# Side-chain changes in a minibinder against a gammaproteobacterial heme-binding protein

A phenylalanine projects from a helix of the target, a heme-binding protein from Gammaproteobacteria, into the site occupied by a helical minibinder of 63 residues.

Target sequence: MPMWRTLFALLILTAGPAMAIEKPSFDVISSANDVEIRLYHPAILAQTQVSGDFKQVGSDAFQKLGGYIFGQNVTDEKIAMTAPVTQTQSPDGTYLVSFFMPSKHSLDTLPNPTDAAVTMIEMPETYFAVTRYRGGWSHEKYLDNELRLKAAIDAMPDWEAAGEPVWARYDPPIMPSFFRTNEVLIPVRQTQP

Starting binder sequence: MTKEEFLELYIKFLRQFFKRNPNPSRKEAYDHARLFYRFVADENIPPLTLEEMKEIADEFLKQ

This is the structural model for those sequences.
């Protein structure tokens, strides 16, 4: 009896799961009048300071922070992308630009940057007042929404501003730029009755 | 910045990315494009769309 068996190896090409872009974890404490109070859980930020006008901040920050996540670190490790990119204006007129490290990482698991301009920052559990607006990135729109958010916080008897405003930008929507999602965040603390 | 300036910067950073990562996955190249867009695009740029940026990254992947 001939024992000839042809083995067909069926190669099943499975597409890997679509990876959603990770965002920082928070609880919504309250929501009213287009403002959310959020409790952000502790996180690690990669941060850099950049100088120049508002238009140049993005490319300079990308060179530094983008470099870090795509292998400019001591282990040449690629780090998963998150959203948003955040920035604050320092008192000297420069910008601090940050983005969140994936939540699976700790300071012990993150490789040290090779660029001295990149710093790892621990963000503690923090309350933020948050407002969302649509449109492109512009300094004027951020300042306008910042003023609106400050006024809204002043109208909240249970909360007071506790730090500098943060400007956040997310992936652009499929729609034109004036539909892009932006947030202004201001650290807040509970008032003491 | 202009569309031409945006494109020139993107190609510059894409060359740097491929120099450090000569055989990236498609996902890695597209994540690079998304991150660049998030840092750099503003309302005053007549930008490349993200899909156009992915097409440019695809040309680098063919190398």
């Amino acid at each position: 009896m001939p024992m000839w068996r042809t083995l067909f190896a069926l190669l099943i090409l499975t597409a890997g799961p679509a990876m959603a872009i990770e965002k920082p974890s928070f609880d919504v404490i309250s929501s009213a009048n287009d403002v959310e109070i959020r409790l952000y859980h502790p996180a690690i930020l990669a941060q850099t300071q950049v100088s120049g006008d508002f238009k140049q901040v993005g490319s300079d920050a990308f060179q530094k922070l983008g470099g870090y996540i795509f292998g400019q670190n001591v282990t040449d490790e690629k780090i998963a992308m998150t959203a948003p990119v955040t920035q604050t204006q320092s008192p000297d007129g420069t910008y601090l630009v940050s983005f969140f490290m994936p939540s699976k990482h700790s300071l012990d698991t993150l490789p040290n940057p090779t660029d001295a301009a990149v710093t790892m920052i621990e963000m503690p559990e923090t309350y933020f007042a948050v407002t969302r607006y649509r449109g492109g990135w512009s300094h004027e729109k951020y300042l306008d929404n910042e003023l609106r958010l400050k006024a809204a916080i002043d109208a909240m008897p249970d909360w007071e501003a506790a730090g500098e405003p943060v400007w956040a930008r997310y992936d652009p929507p499929i729609m034109p730029s004036f539909f892009r999602t932006n947030e202004v965040l201001i650290p807040v603390r509970q008032t003491q009755p | 910045m202009t569309k031409e300036e945006f494109l020139e910067l993107y190609i510059k950073f894409l060359r740097q990315f491929f120099k450090r990562n000569p055989n990236p996955s498609r996902k890695e190249a597209y994540d690079h494009a998304r991150l660049f867009y998030r840092f750099v695009a503003d309302e005053n740029i007549p930008p490349l769309t993200l899909e156009e940026m992915k097409e440019i990254a695809d040309e680098f992947l063919k190398q």

That phenylalanine, target F62, meets the binder's first two helices. All structures and binding effects described here are computed, not measured. Each trial modifies the parent sequence, meaning the best design so far, and its changes carry forward only where stated.

## Trial 1: F13->T + D42->W

Binder F13, in helix 1, rests against target F62 and Q63, while binder loop residue D42 grazes target W137. Introduced into the parent sequence, the pair produces a large predicted loss in binding. T13 keeps only target F62, W42 makes little contact, and the binder shifts. Removing the aromatic ring may be costly, but neither change is tested alone.

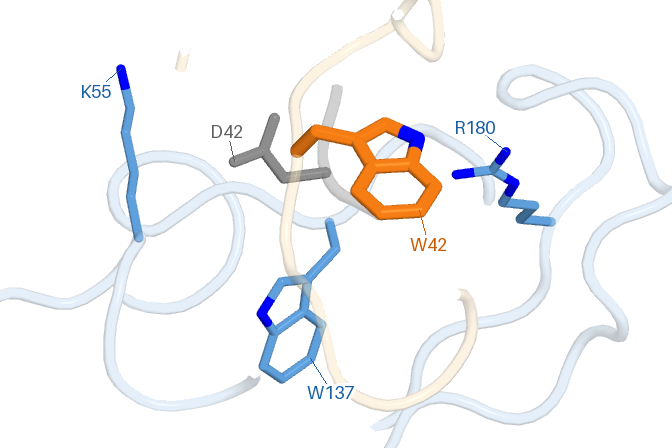
Binder D42->W, with the old side chain gray, the new one orange, and target K55, W137 and R180 blue. The close-ups each come from a single predicted structure, whose polar contacts are dashed; a bond that most other predictions lack is treated as absent in the text.

## Trial 2: R20->E + N21->W

Binder R20, ending helix 1, contacts target Q72, hydrogen-bonds to the G71 backbone and forms a salt bridge with D76. Binder N21 hydrogen-bonds to target K78. According to the structural model, the changes greatly decrease binding. No reliable placement emerges, so repulsion between E20 and target D76, or crowding by the tryptophan, remains conjecture.

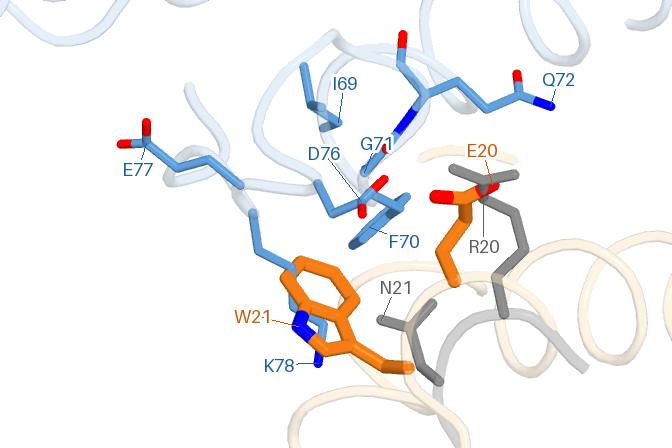
Binder R20->E + N21->W, overlaid on the parent pose near target Q72, D76 and K78.

## Trial 3: R20->H + R38->L

Binder R20 pairs with target D76. Binder R38, in helix 2, pairs with target D171, hydrogen-bonds to the T82 backbone and lies against A83, V85 and Y170. With this variant, the binder is predicted to bind much more tightly, and both changes carry forward.

H20 merely brushes target Q72. L38 sits against target M81, V85 and Y170, while binder R34 takes over the salt bridge to target D171. This largely nonpolar patch plausibly suits leucine better than a charge that must shed water, although the two changes are not separated.

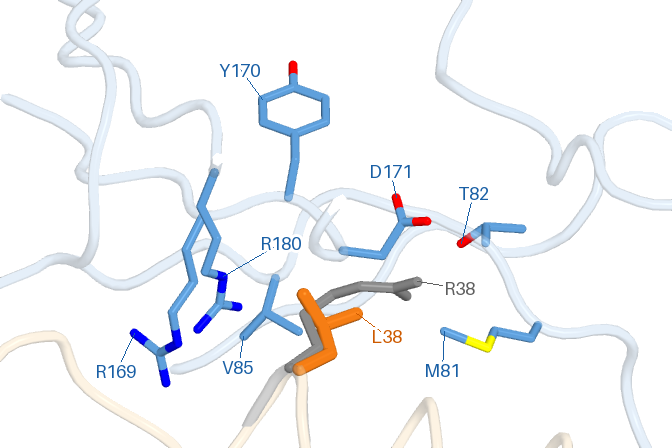
Binder R38->L among target M81, V85, Y170 and D171.

## Trial 4: F13->H + F36->Y

Binder F13 and F36, on neighboring helices, both touch target F62, and F13 also reaches target Q63. In the parent sequence, these changes produce a predicted loss in binding. The contacts persist, and H13 adds a hydrogen bond to target Q63. The more polar rings may be harder to bury beside target F62.

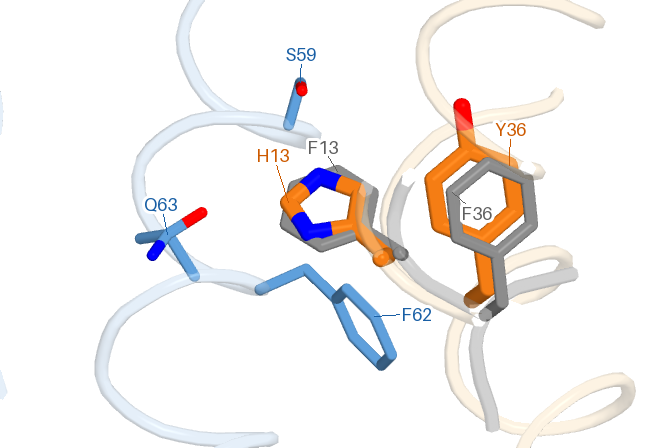
Binder F13->H + F36->Y beside target S59, F62 and Q63.

## Trial 5: R34->I + E43->T

Binder R34, in helix 2, touches target M81 and pairs with D171. Binder E43 follows the target's G136 to S138 loop, hydrogen-bonding to it and pairing with K141. According to the model, the changes decrease binding. I34 retains target M81, but T43 only skims the loop. The lost salt bridges and loop contacts may together explain the decline.

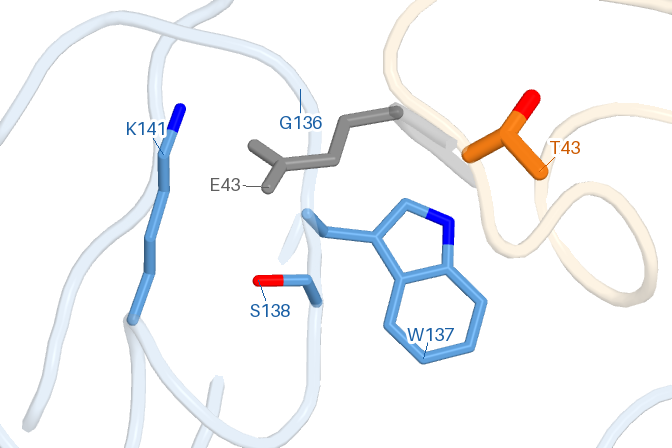
Binder E43->T beside target G136, W137, S138 and K141.

## Trial 6: E28->Q + E43->F

Binder E28, in helix 2, leans on target K78, and binder E43 engages target G136 to S138 and K141. With both replaced, the binder is expected to bind about as before. Neither new side chain makes much contact, but binder N44 gains a hydrogen bond to the target G136 backbone and binder I45 meets target F179. These neighbors may compensate for the glutamates.

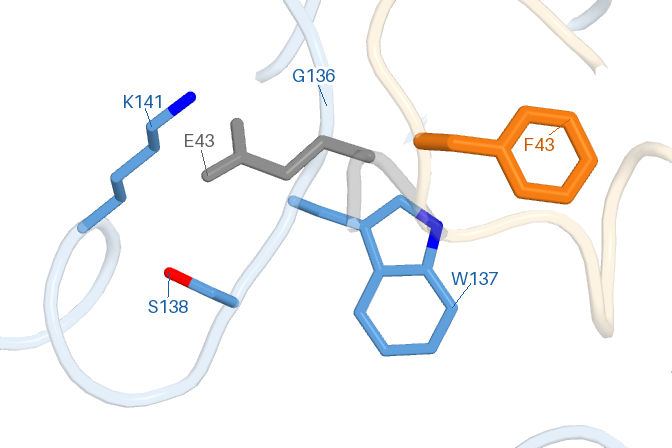
Binder E43->F beside target G136, W137, S138 and K141.

## Trial 7: L38->N + F39->A

Binder L38 covers target M81, V85 and Y170, while binder F39 occupies a pocket formed by target A61, F62, L65, V85 and F99. Introduced together, the changes produce a large computed loss in binding. The variant cannot be placed with confidence. Making one side chain polar and truncating the next probably removes much of the hydrophobic anchoring.

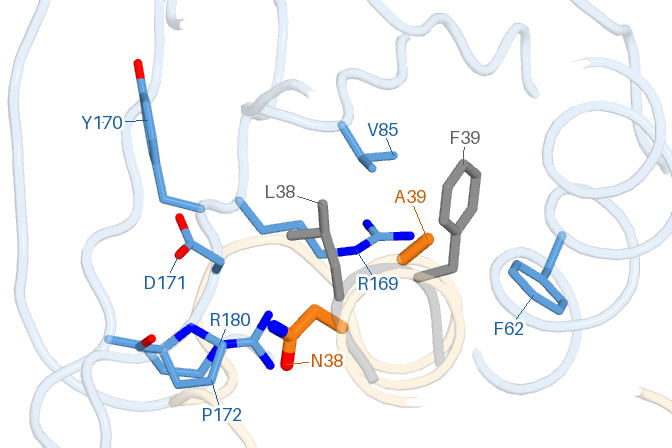
Binder L38->N + F39->A, overlaid on the parent pose near target F62, V85 and Y170.

## Trial 8: L48->E + F60->W

Binder L48 and F60 lie in helix 3, and neither touches the target consistently. According to the structural model, the pair increases binding, and both changes join the parent sequence.

The new residues also lack steady target contacts. However, binder P47 and L50 now meet target P173 and P172, respectively, while binder R34 loses its salt bridge and binder E43 its hydrogen bond to target S138. Helix 3 may settle differently, but the contacts offer no direct explanation.

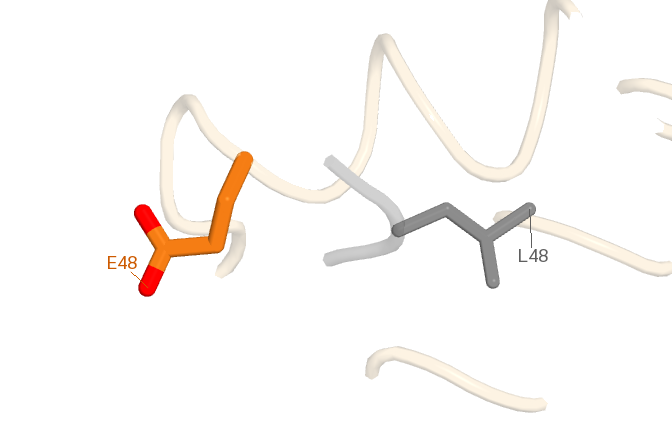
Binder L48->E, with the old binder overlaid on the new pose and no target residue near enough to draw.

## Trial 9: Q16->R + E28->F

Binder Q16, in helix 1, lightly touches target Q63, and binder E28 lies against target K78. With these changes in place, the binder is predicted to bind much more loosely. No dependable pose is available to explain why. Losing an acid near target K78 while adding a positive charge may be unfavorable, although removing that acid is tolerated in trial 6.

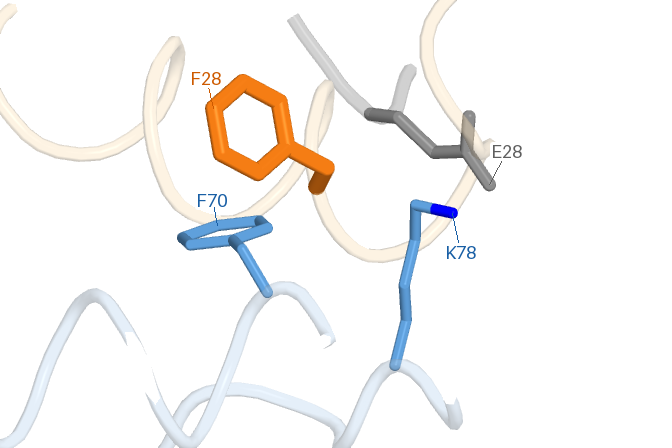
Binder E28->F, overlaid on the parent pose near target F70 and K78.

## Trial 10: H32->I + Y37->L

In helix 2, binder H32 spans target F62 and F70, and binder Y37 rests on target P172 and R180. Placed in the parent sequence, the changes produce a large predicted loss in binding. The arrangement of the complex becomes uncertain. Branched aliphatic groups may be poor substitutes for flat rings at one or both positions.

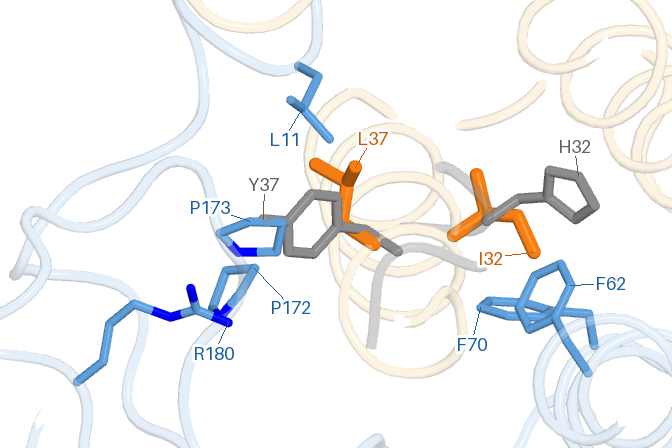
Binder H32->I + Y37->L with target F62, F70, P172 and R180.

## Trial 11: F39->Y + A41->R

Binder F39 fills the nonpolar pocket, and the backbone of binder loop residue A41 hydrogen-bonds to target W137 and R180. In the model, the changes sharply decrease binding. Y39 bonds to the target T82 backbone but leaves A61 and L65. R41 lies against target W137, with which binder D42 loses its packing and E43 its backbone bond. Both a hydroxyl in the pocket and a disturbed loop could contribute.

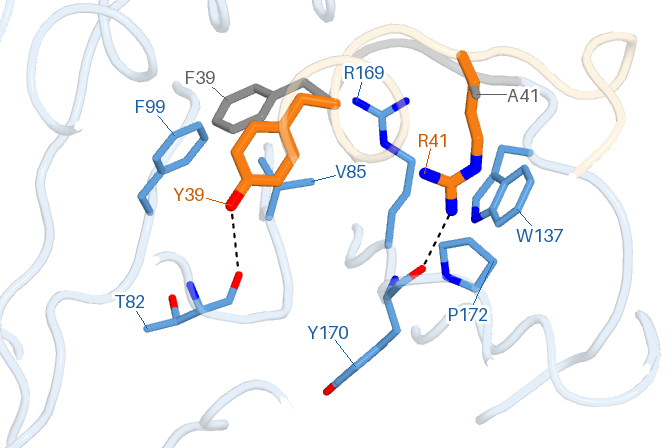
Binder F39->Y + A41->R with target T82, V85, F99 and W137.

## Trial 12: H20->R + L38->M

Binder H20 grazes target Q72, and binder L38 contacts target V85 and Y170. Carrying both changes, the binder is expected to bind much as before, so the parent sequence stands. R20 recovers its original contacts, and M38 extends to target A83, F99 and D171. Since arginine can return to position 20 without net cost, the gain in trial 3 may owe more to a nonpolar residue at 38.

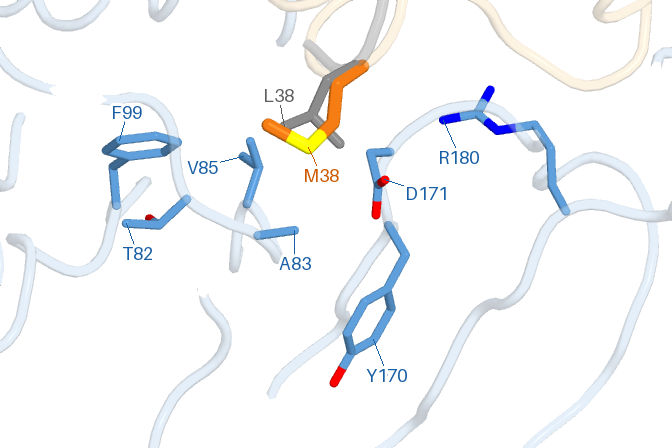
Binder L38->M among target A83, V85, F99, Y170 and D171.

## Trial 13: F39->H + D42->S

Binder F39 sits in the pocket with its backbone bonded to target R169, and binder D42 rests on target W137. Introduced into the parent sequence, the pair produces a large modelled loss in binding. H39 keeps most pocket contacts but loses target F99 and the R169 bond, and S42 scarcely reaches target W137. A smaller, polar ring probably suits this pocket poorly, though the serine may share responsibility.

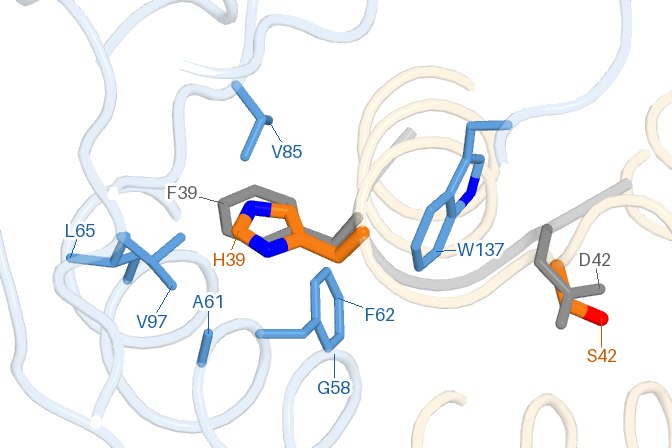
Binder F39->H + D42->S with target A61, F62, L65, V85 and W137.

## Trial 14: Q16->I + L35->Y

Binder Q16 skims target Q63, while binder L35, in helix 2, nestles among target F62, I69, F70, M81 and F99. According to the structural model, the changes decrease binding. I16 has no lasting contact. Y35 hydrogen-bonds to the backbone of target A80 and T82 but leaves F62, and binder helix 3 loses its contacts with the target prolines. The new bonds apparently fail to repay the lost packing.

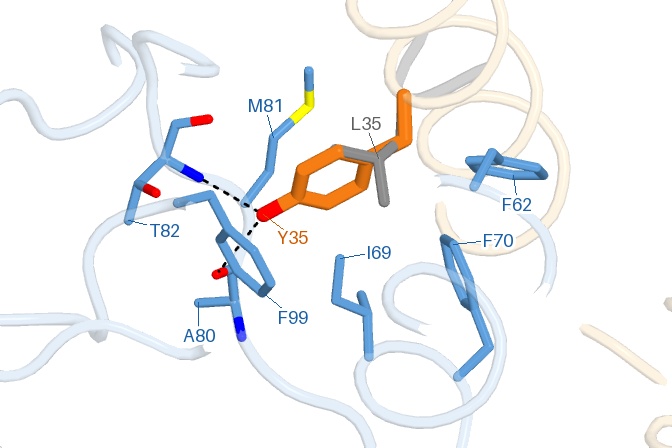
Binder L35->Y among target F62, I69, F70, A80 and T82.

## Trial 15: L35->F + L38->K

Binder L35 occupies the hollow beside target I69 and F70, and binder L38 covers target V85 and Y170. Once both are replaced, the binder is predicted to bind far more loosely. F35 keeps the leucine's partners and adds target G66, but binder F39 loses target F99. K38 bonds to target T82 and D171, as the original arginine does. Burying a charge again is a plausible cost, and F35 may also crowd the adjacent pocket.

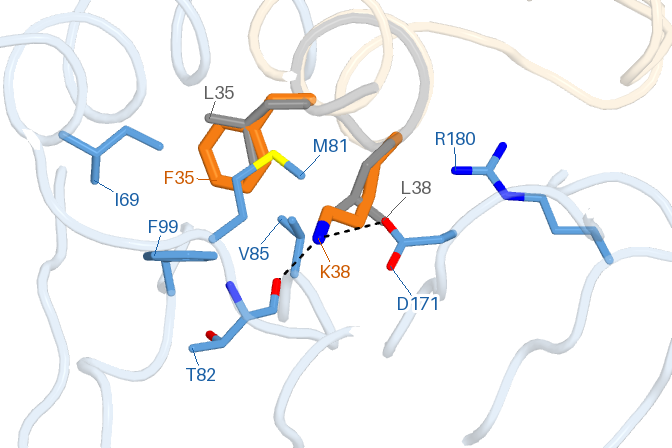
Binder L35->F + L38->K with target I69, T82, V85, F99 and D171.

## Trial 16: H32->F + F39->M

Binder H32 touches target F62 and F70, and binder F39 reaches target L65 within the pocket. Together, the changes produce a large predicted loss in binding. F32 retains the histidine's partners, but M39 no longer meets target L65 and the binder shifts. Flexible methionine may fill the pocket less well, while the larger ring at 32 may alter how the helix sits.

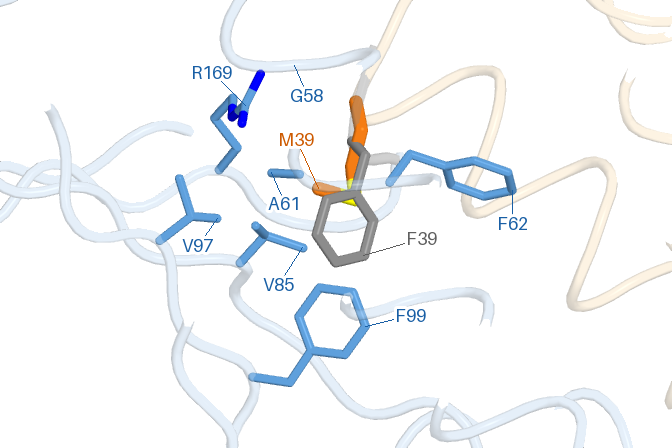
Binder F39->M among target A61, F62, V85 and F99.

## Trial 17: F36->I + V40->L

Binder F36 contacts target F62, and binder V40, ending helix 2, contacts target S59. According to the model, the pair decreases binding. I36 still touches target F62 and L40 adds target G58 and F62, yet binder H32 loses target F62 and binder D31 loses target F70. Reshaping this end of the helix may loosen packing farther along it.

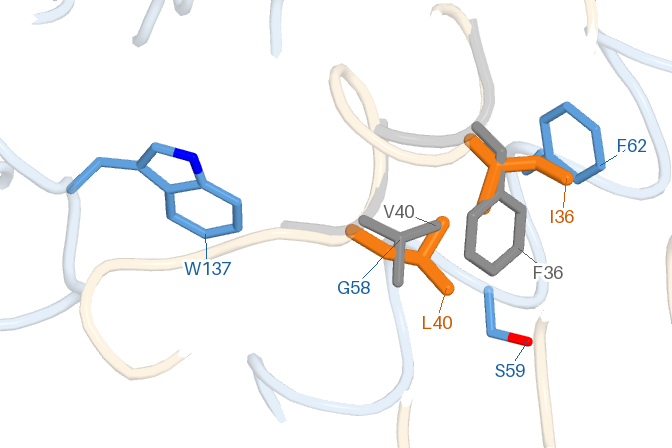
Binder F36->I + V40->L beside target G58, S59 and F62.

## Trial 18: F39->M + A41->S

Binder F39 fills the pocket, and binder A41 makes backbone hydrogen bonds to target W137 and R180. With this variant, the binder is predicted to bind more loosely. M39 again misses target L65, the S41 backbone bonds to target R169 instead, and binder E43 loses its bonds to target W137 and K141. The decline is milder than in trial 16, which suggests that the accompanying change matters and leaves methionine's own cost unresolved.

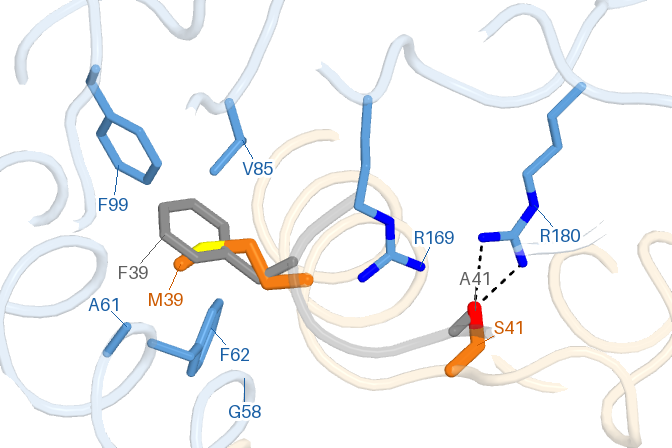
Binder F39->M + A41->S with target F62, V85, F99, R169 and R180.

## The final design and what the target favors

The best design carries R20->H + R38->L + L48->E + F60->W and has a confidently modelled interface. It is predicted to bind far better than the starting binder.

Final binder sequence: MTKEEFLELYIKFLRQFFKHNPNPSRKEAYDHARLFYLFVADENIPPETLEEMKEIADEWLKQ

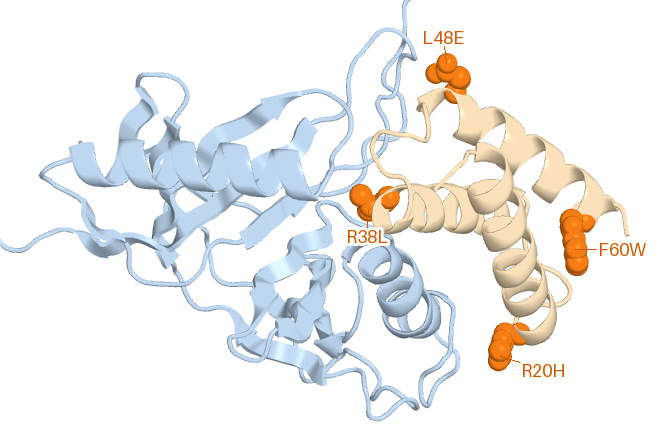
The final complex, with the target pale blue, the binder pale orange, and side chains that differ from the start as orange spheres.

The predictions favor a hydrophobic face on binder helix 2, although paired changes make each positional preference an inference. At its center, binder F39 fills the pocket reaching target L65 and F99, binder L35 fits beside target I69 and F70, and leucine or methionine at 38 covers target V85 and Y170. Around these, the favored binder retains rings at F13, H32 and F36 against target F62, Y37 against target P172, and a compact V40.

At the edges, the predictions favor keeping binder A41 and the loop's backbone bonds, along with E48 and W60 together in helix 3. Binder position 20 accommodates histidine or arginine, and E43 appears replaceable when its neighbors gain contacts. The models argue against charged or polar side chains at binder position 38, smaller or more polar ones at 39, and larger rings at 35. In this nonpolar center, an added hydrogen bond or salt bridge is not expected to make up for a poorer hydrophobic fit.